# Tuning a minibinder against a GNAT acetyltransferase

The starting design is a 75-residue minibinder that rests against the surface loops of a GNAT family acetyltransferase from Eubacteriales.

Target sequence: MVRYREMVAADNDAVARLVRNNLEKHNLDIPGTVYFDKGLNHLSDYYGVDERRYFVIEDSQGKVIGGIGFAKLDFMEETAELQKLYLDDSVKGSGLGYELISFVEDKMRAAGYKYSYLETHDNLQAAIHVYEKCGYSEIEKPKAVVHSAMNRFFKKSLI

Starting binder: RGGGEPAKKFPNEANRQEFLERMARYFEKYVFRKRPGMTDAELREEIREALENFGYELTDADFETLFQLAAARQR

Co-folded model of the target and the binder:
């Protein structure tokens, strides 16, 4: 049994651990990824406003086992960025990735966005497969994207 | 994955220390180990250039802490 809820400050360390563990596993513990965000253990300071929301999923014991968020994308009209989709290893391959994406897309639609955008990396082939199955199409790197180690870019119409 | 840096300042001292230690591990592995013949001045310049290329801004004090942590990891 899995429960969805908005992230709170008490989740900061658990979410940071999910992010770091996933990036380390895929050799993305490098500059230009969220691994080296100054506030990675304080994501609740960034999210929690209408333009930026983060959600976690808990197992039946209240352990944070995944998360996903969105933020307004400033360089594309009517577009939100899908951010920080991560799952604990214990639930990978269970279909929860698809459920998280669908969940956050509904939140984006409710907030009035017409498009969803995301950045990812060649090392994350399982995630790329999931995004394509969810209807995302690859696009060229937007010119506004600088200082990022991410090298694969995707967009989807939400309507 | 994407979504840029959420904070331009360190939220607290523990976050600052963890960040500098993680970054020092990276630079020890990819600069100090790969460039064994460089002087300290050359190593500092290489690291400053990499930080600029990645868009990281550190105070001089934080840079010095980062450098000393990376240098101390070298065997």

The binder's first helix lies across target I30, P31, Y35 and F36. Its N-terminal loop runs past target K38 and H42, and the end of its second helix reaches target H147. All structures and effects described here are computed predictions, plausible but unconfirmed by experiment.

Each design makes substitutions in the best binder so far, the incumbent.

## The helices and the N-terminal tip

What happens with F19W and N53K, given that F19 rests on target F36 and K38, and the N53 backbone hydrogen-bonds to target H147? The modelled interaction gets much stronger, and this design becomes the incumbent. W19 keeps the packing and adds a hydrogen bond to the target F36 backbone, while K53 retains the backbone bond. Tryptophan's ring NH, which phenylalanine lacks, is a plausible reason, though neither substitution is tested alone.

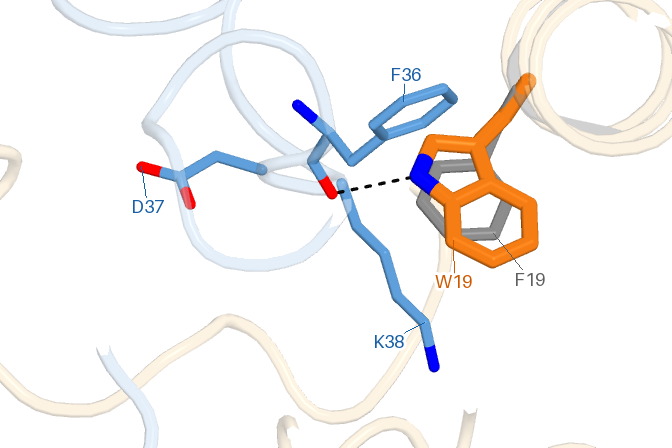
F19W beside target F36, D37 and K38, with the old side chain gray, the new one orange and the target blue. Throughout, dashed lines are the polar contacts of just the one model drawn; only those that persist from model to model count as bonds in the text.

Binder R1 forms a salt bridge with target E119, and binder R22 lies against target Y35, F36 and the similarly charged R20. How do R1K and R22E fare? They are expected to hurt badly. No reliable bound arrangement emerges. Glutamate might seem a better neighbour for R20, but it may sacrifice the packing of arginine's long side chain.

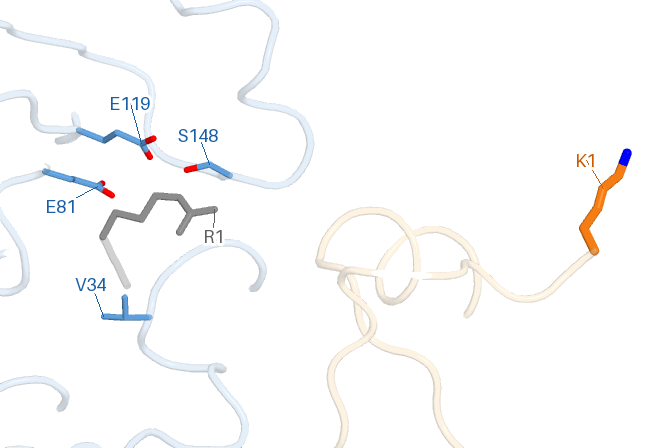
R1K, overlaid on the earlier pose, near target E81, E119 and S148.

What about R1Q, at that same salt bridge, together with M23Q, where methionine touches target P31 and F36? This design is predicted to bind far more weakly. Its placement is uncertain. A polar amide probably suits the nonpolar patch poorly, although either substitution could contribute.

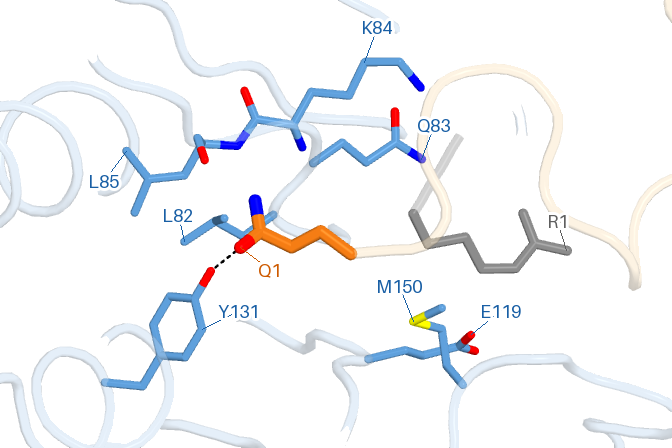
R1Q with target Q83, K84 and E119.

Suppose W19K and R22D replace two side chains that both lean on target F36? The modelled interaction gets much weaker, with no dependable pose. Losing a large ring and a long arginine together likely strips away much of the cover over F36.

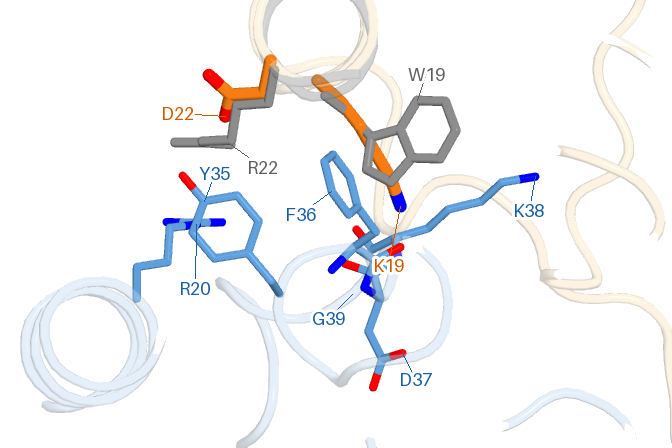
W19K and R22D, overlaid on the earlier pose, near target R20, Y35, F36 and K38.

Binder Y26 contacts target I30 and P31, while binder F54 meets target P31, G32 and A149. What follows from Y26L with F54L? Predicted binding falls steeply, and the binder cannot be placed with confidence. Leucine is still hydrophobic, which suggests that ring shape or reach matters at one or both positions.

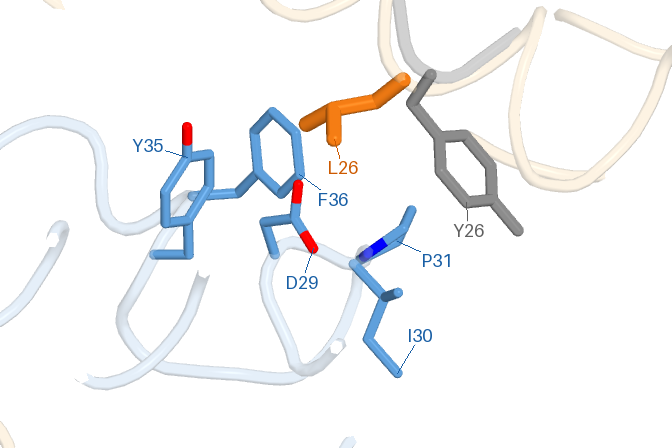
Y26L, overlaid on the earlier pose, near target I30, P31 and F36.

## The first helix and the loop leading into it

What does N15D do to a position that hydrogen-bonds to the backbone of target K38? It is expected to help, and it joins the incumbent. D15 bonds instead to target N41 and H42, and binder R22 gains a salt bridge to target E24 and a hydrogen bond to target Y35. The carboxylate probably makes a better acceptor for this polar patch.

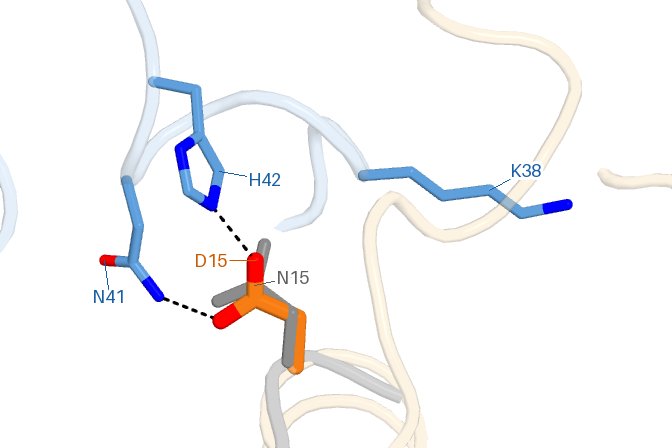
N15D beside target K38, N41 and H42.

And W19D alone, replacing the ring that lies on target F36 and K38? The modelled interaction weakens greatly. D19 holds no lasting contact, and the binder shifts on the target. Aspartate seems too short and polar for the site, and it cannot donate the ring's hydrogen bond.

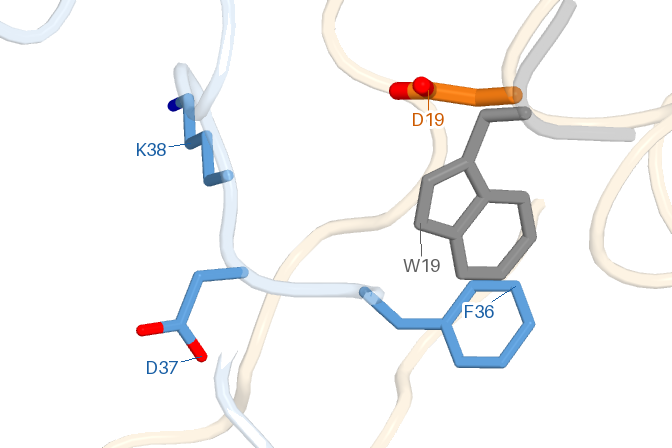
W19D beside target F36, D37 and K38.

Binder E5 rests against target Y46 and bonds to it through the backbone. What is the effect of E5Q? Predicted binding stays about the same, so the incumbent stands. Q5 only grazes target D37 and Y46, suggesting that the original contact contributes little.

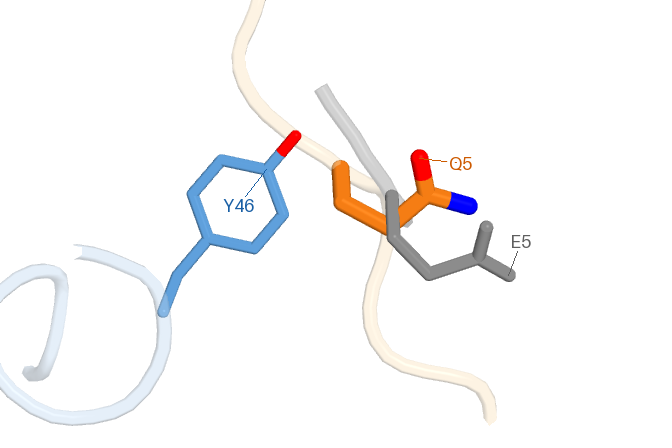
E5Q beside target Y46.

How does Y26Q fare, with an amide in place of the ring on target I30 and P31? It is expected to hurt severely. No trustworthy pose remains. This single substitution shows that Y26 matters in its own right, probably because a flat aromatic face fits well against proline.

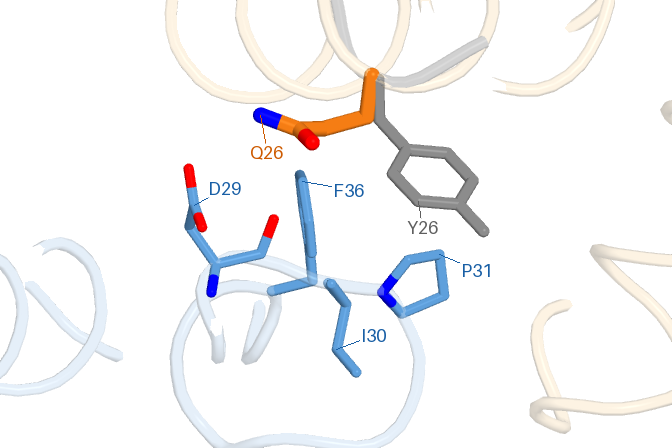
Y26Q, overlaid on the earlier pose, near target I30, P31 and F36.

What of N12S, where asparagine just brushes target H42? The modelled interaction hardly changes, and N12 stays. Serine finds no stable partner, and binder D15 loses its bond to target N41, apparently at little cost.

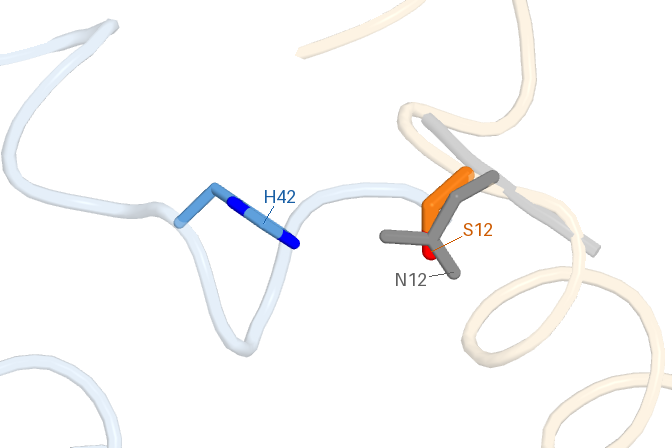
N12S beside target H42.

Binder A7 sits against target K38. What does the much larger side chain of A7Y bring? It is expected to make little difference and is not carried forward. Y7 touches target K38, G39 and H42 and hydrogen-bonds to target D45. However, the loop loses bonds to target E119 and Y46, so gains and losses may cancel.

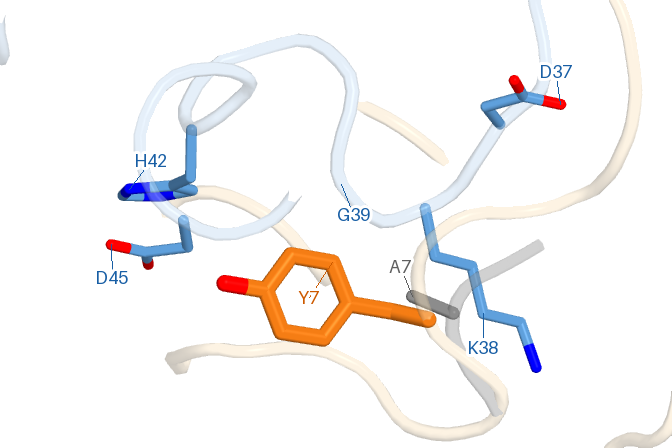
A7Y among target K38, G39, H42 and D45.

## The two loops and the helical face

What happens with L58W, in the loop after the second helix, where leucine only skims target K38? The design is predicted to bind more tightly and becomes the incumbent. W58 itself has no persistent target contact. Elsewhere, the binder G3 backbone bonds to target E81, binder Y26 reaches target F36, and binder K29 forms a salt bridge with target D29. The effect may be indirect, through the way the binder's own fold settles.

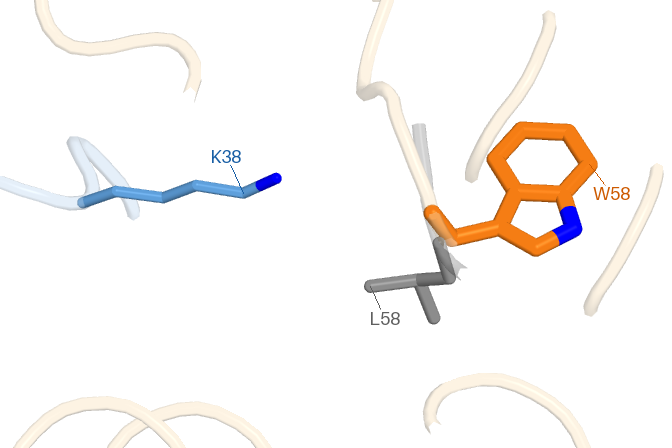
L58W near target K38.

Binder M23 spans target P31 and F36, and the K53 backbone bonds to target H147. Where do M23I and K53S lead? The modelled interaction gets far weaker. S53 keeps its bond, but I23 loses P31, and binder D15 and E18 lose their bonds to target N41, with E18 also giving up a salt bridge to target R20. Branched isoleucine may lack methionine's flexible reach, though this pair cannot separate the causes.

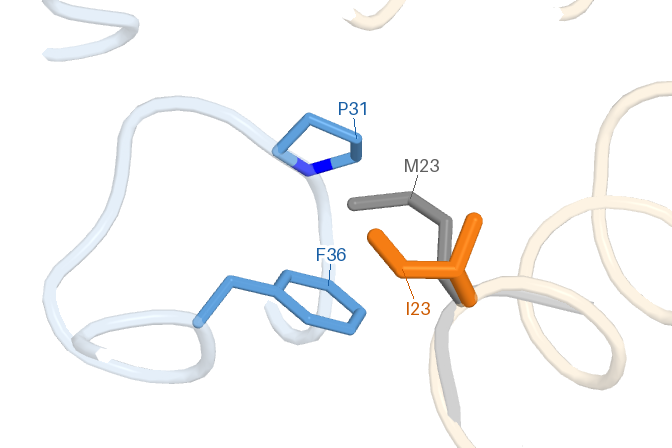
M23I beside target P31 and F36.

By now binder R1 only brushes target E119 and S148, and binder E5 only grazes target Y46. What comes of R1Y with E5L? Predicted binding is essentially unchanged, and neither is kept. Y1 lightly touches target V34, E81, Q83 and E119, and L5 remains at the edge of Y46. Both positions appear peripheral.

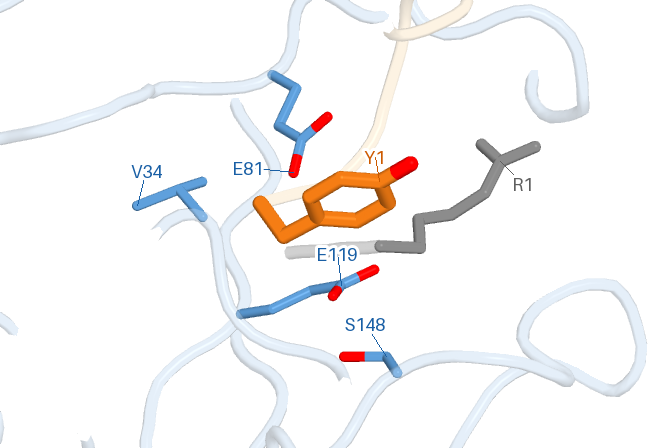
R1Y, with the old binder overlaid on the new pose, near target V34, E81 and E119.

Binder E57 hydrogen-bonds to target K38 through its backbone. What should E57Q do? It is expected to hurt a great deal. The backbone bond survives, but binder Y26, K29 and Y30 lose contacts with target F36, D29 and N27, respectively. The local contacts do not explain this, although a negative charge near K38 may help to position the binder.

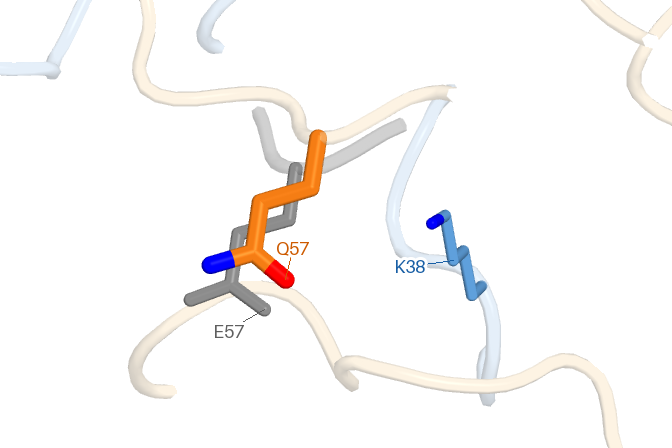
E57Q beside target K38.

What if P6I replaces the proline lying on target Y46? The modelled interaction holds about level, and P6 remains. I6 makes only a glancing contact with target D37, another sign that packing against Y46 may be dispensable.

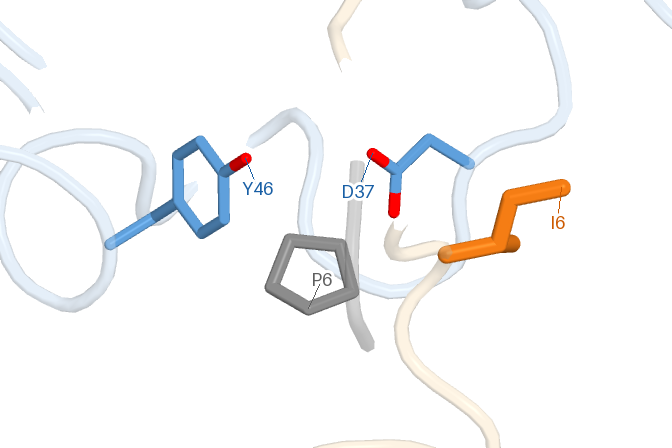
P6I near target D37 and Y46.

Binder F10 leans on target K38, and binder Y26 now covers target I30, P31 and F36. How do F10D and Y26I turn out? The design is predicted to bind much more weakly, and its position on the target is unresolved. That fits the other replacements of Y26, so the separate cost of F10D is unknown.

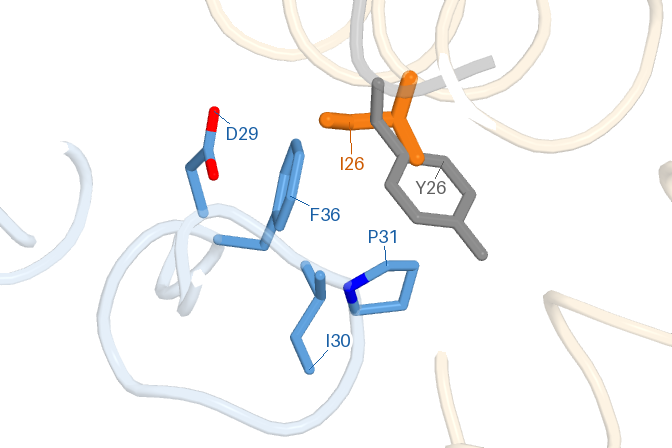
Y26I with target I30, P31 and F36.

What about G3E with N12T, where the glycine backbone bonds to target E81 and the asparagine skims target H42? No real change in binding is expected, and the incumbent stays. The E3 backbone bonds to target K84 instead, while T12 remains marginal. New loop contacts with target D37, G39 and Y46 may offset the first helix's lost links to target R20 and N41.

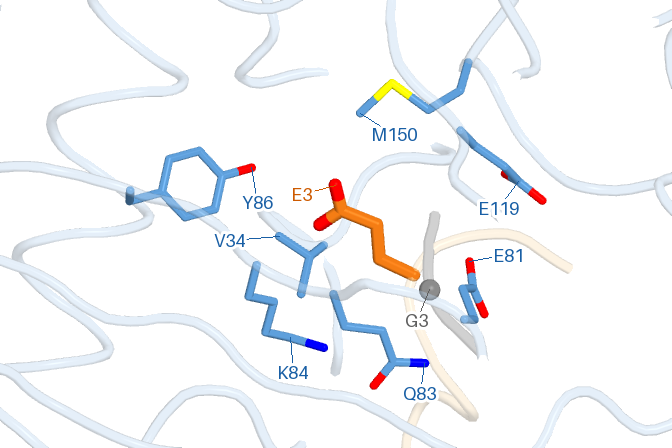
G3E near target E81, Q83 and K84.

Binder G2 lightly touches target E81, and K53 has its backbone bond to target H147. What do G2T and K53T change? Predicted binding is much the same, so neither is adopted. T2 brushes target V34, D37 and E119, and T53 keeps the bond, presumably because it needs no particular side chain. This tolerance points toward M23I as the costlier partner of K53S earlier, without proving it.

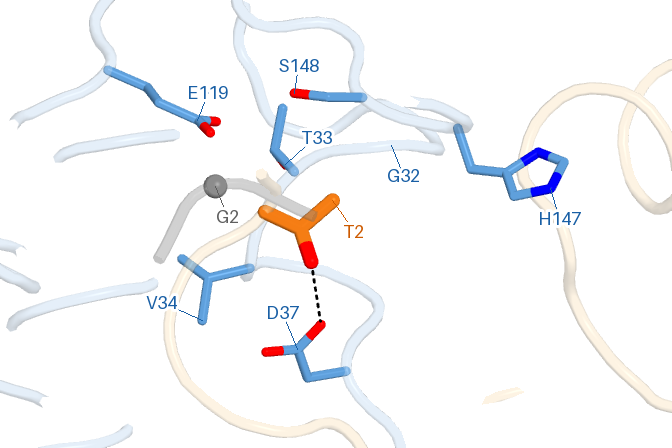
G2T near target V34, D37 and E119.

## The whole interface

The best design carries N15D, F19W, N53K and L58W. It is predicted to bind far more tightly than the start, with a confidently modelled interface.

Final binder: RGGGEPAKKFPNEADRQEWLERMARYFEKYVFRKRPGMTDAELREEIREALEKFGYEWTDADFETLFQLAAARQR

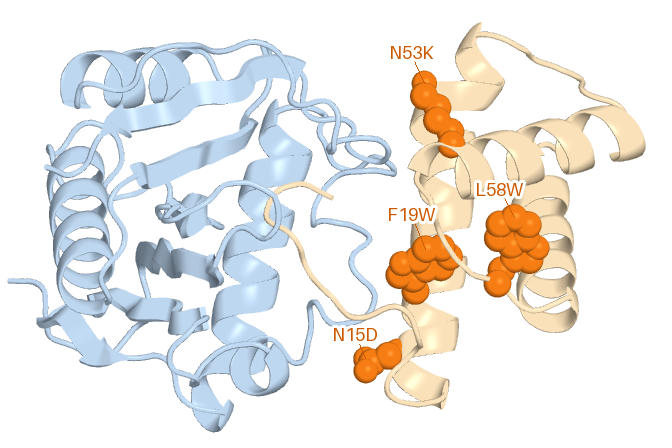
The final complex, with the target pale blue, the binder pale orange and side chains that differ from the start as orange spheres.

The predictions favor a broad aromatic and nonpolar face over target I30, P31 and F36. The clearest needs are tryptophan at binder position 19, which both packs and donates a hydrogen bond, and tyrosine at 26. The long side chains of binder R22 and M23 and the ring of F54 also look worth keeping, although that evidence comes from paired substitutions.

Around this core, the predictions favor aspartate at binder position 15, facing target N41 and H42, glutamate at 57, near target K38, and tryptophan at 58, which seems to act indirectly. The substitutions tried at binder positions 1 to 7 and 12 offer no evident gain, even when they add contacts. The changes to avoid are shortening the core side chains, trading its rings for polar or aliphatic groups, and neutralizing binder E57.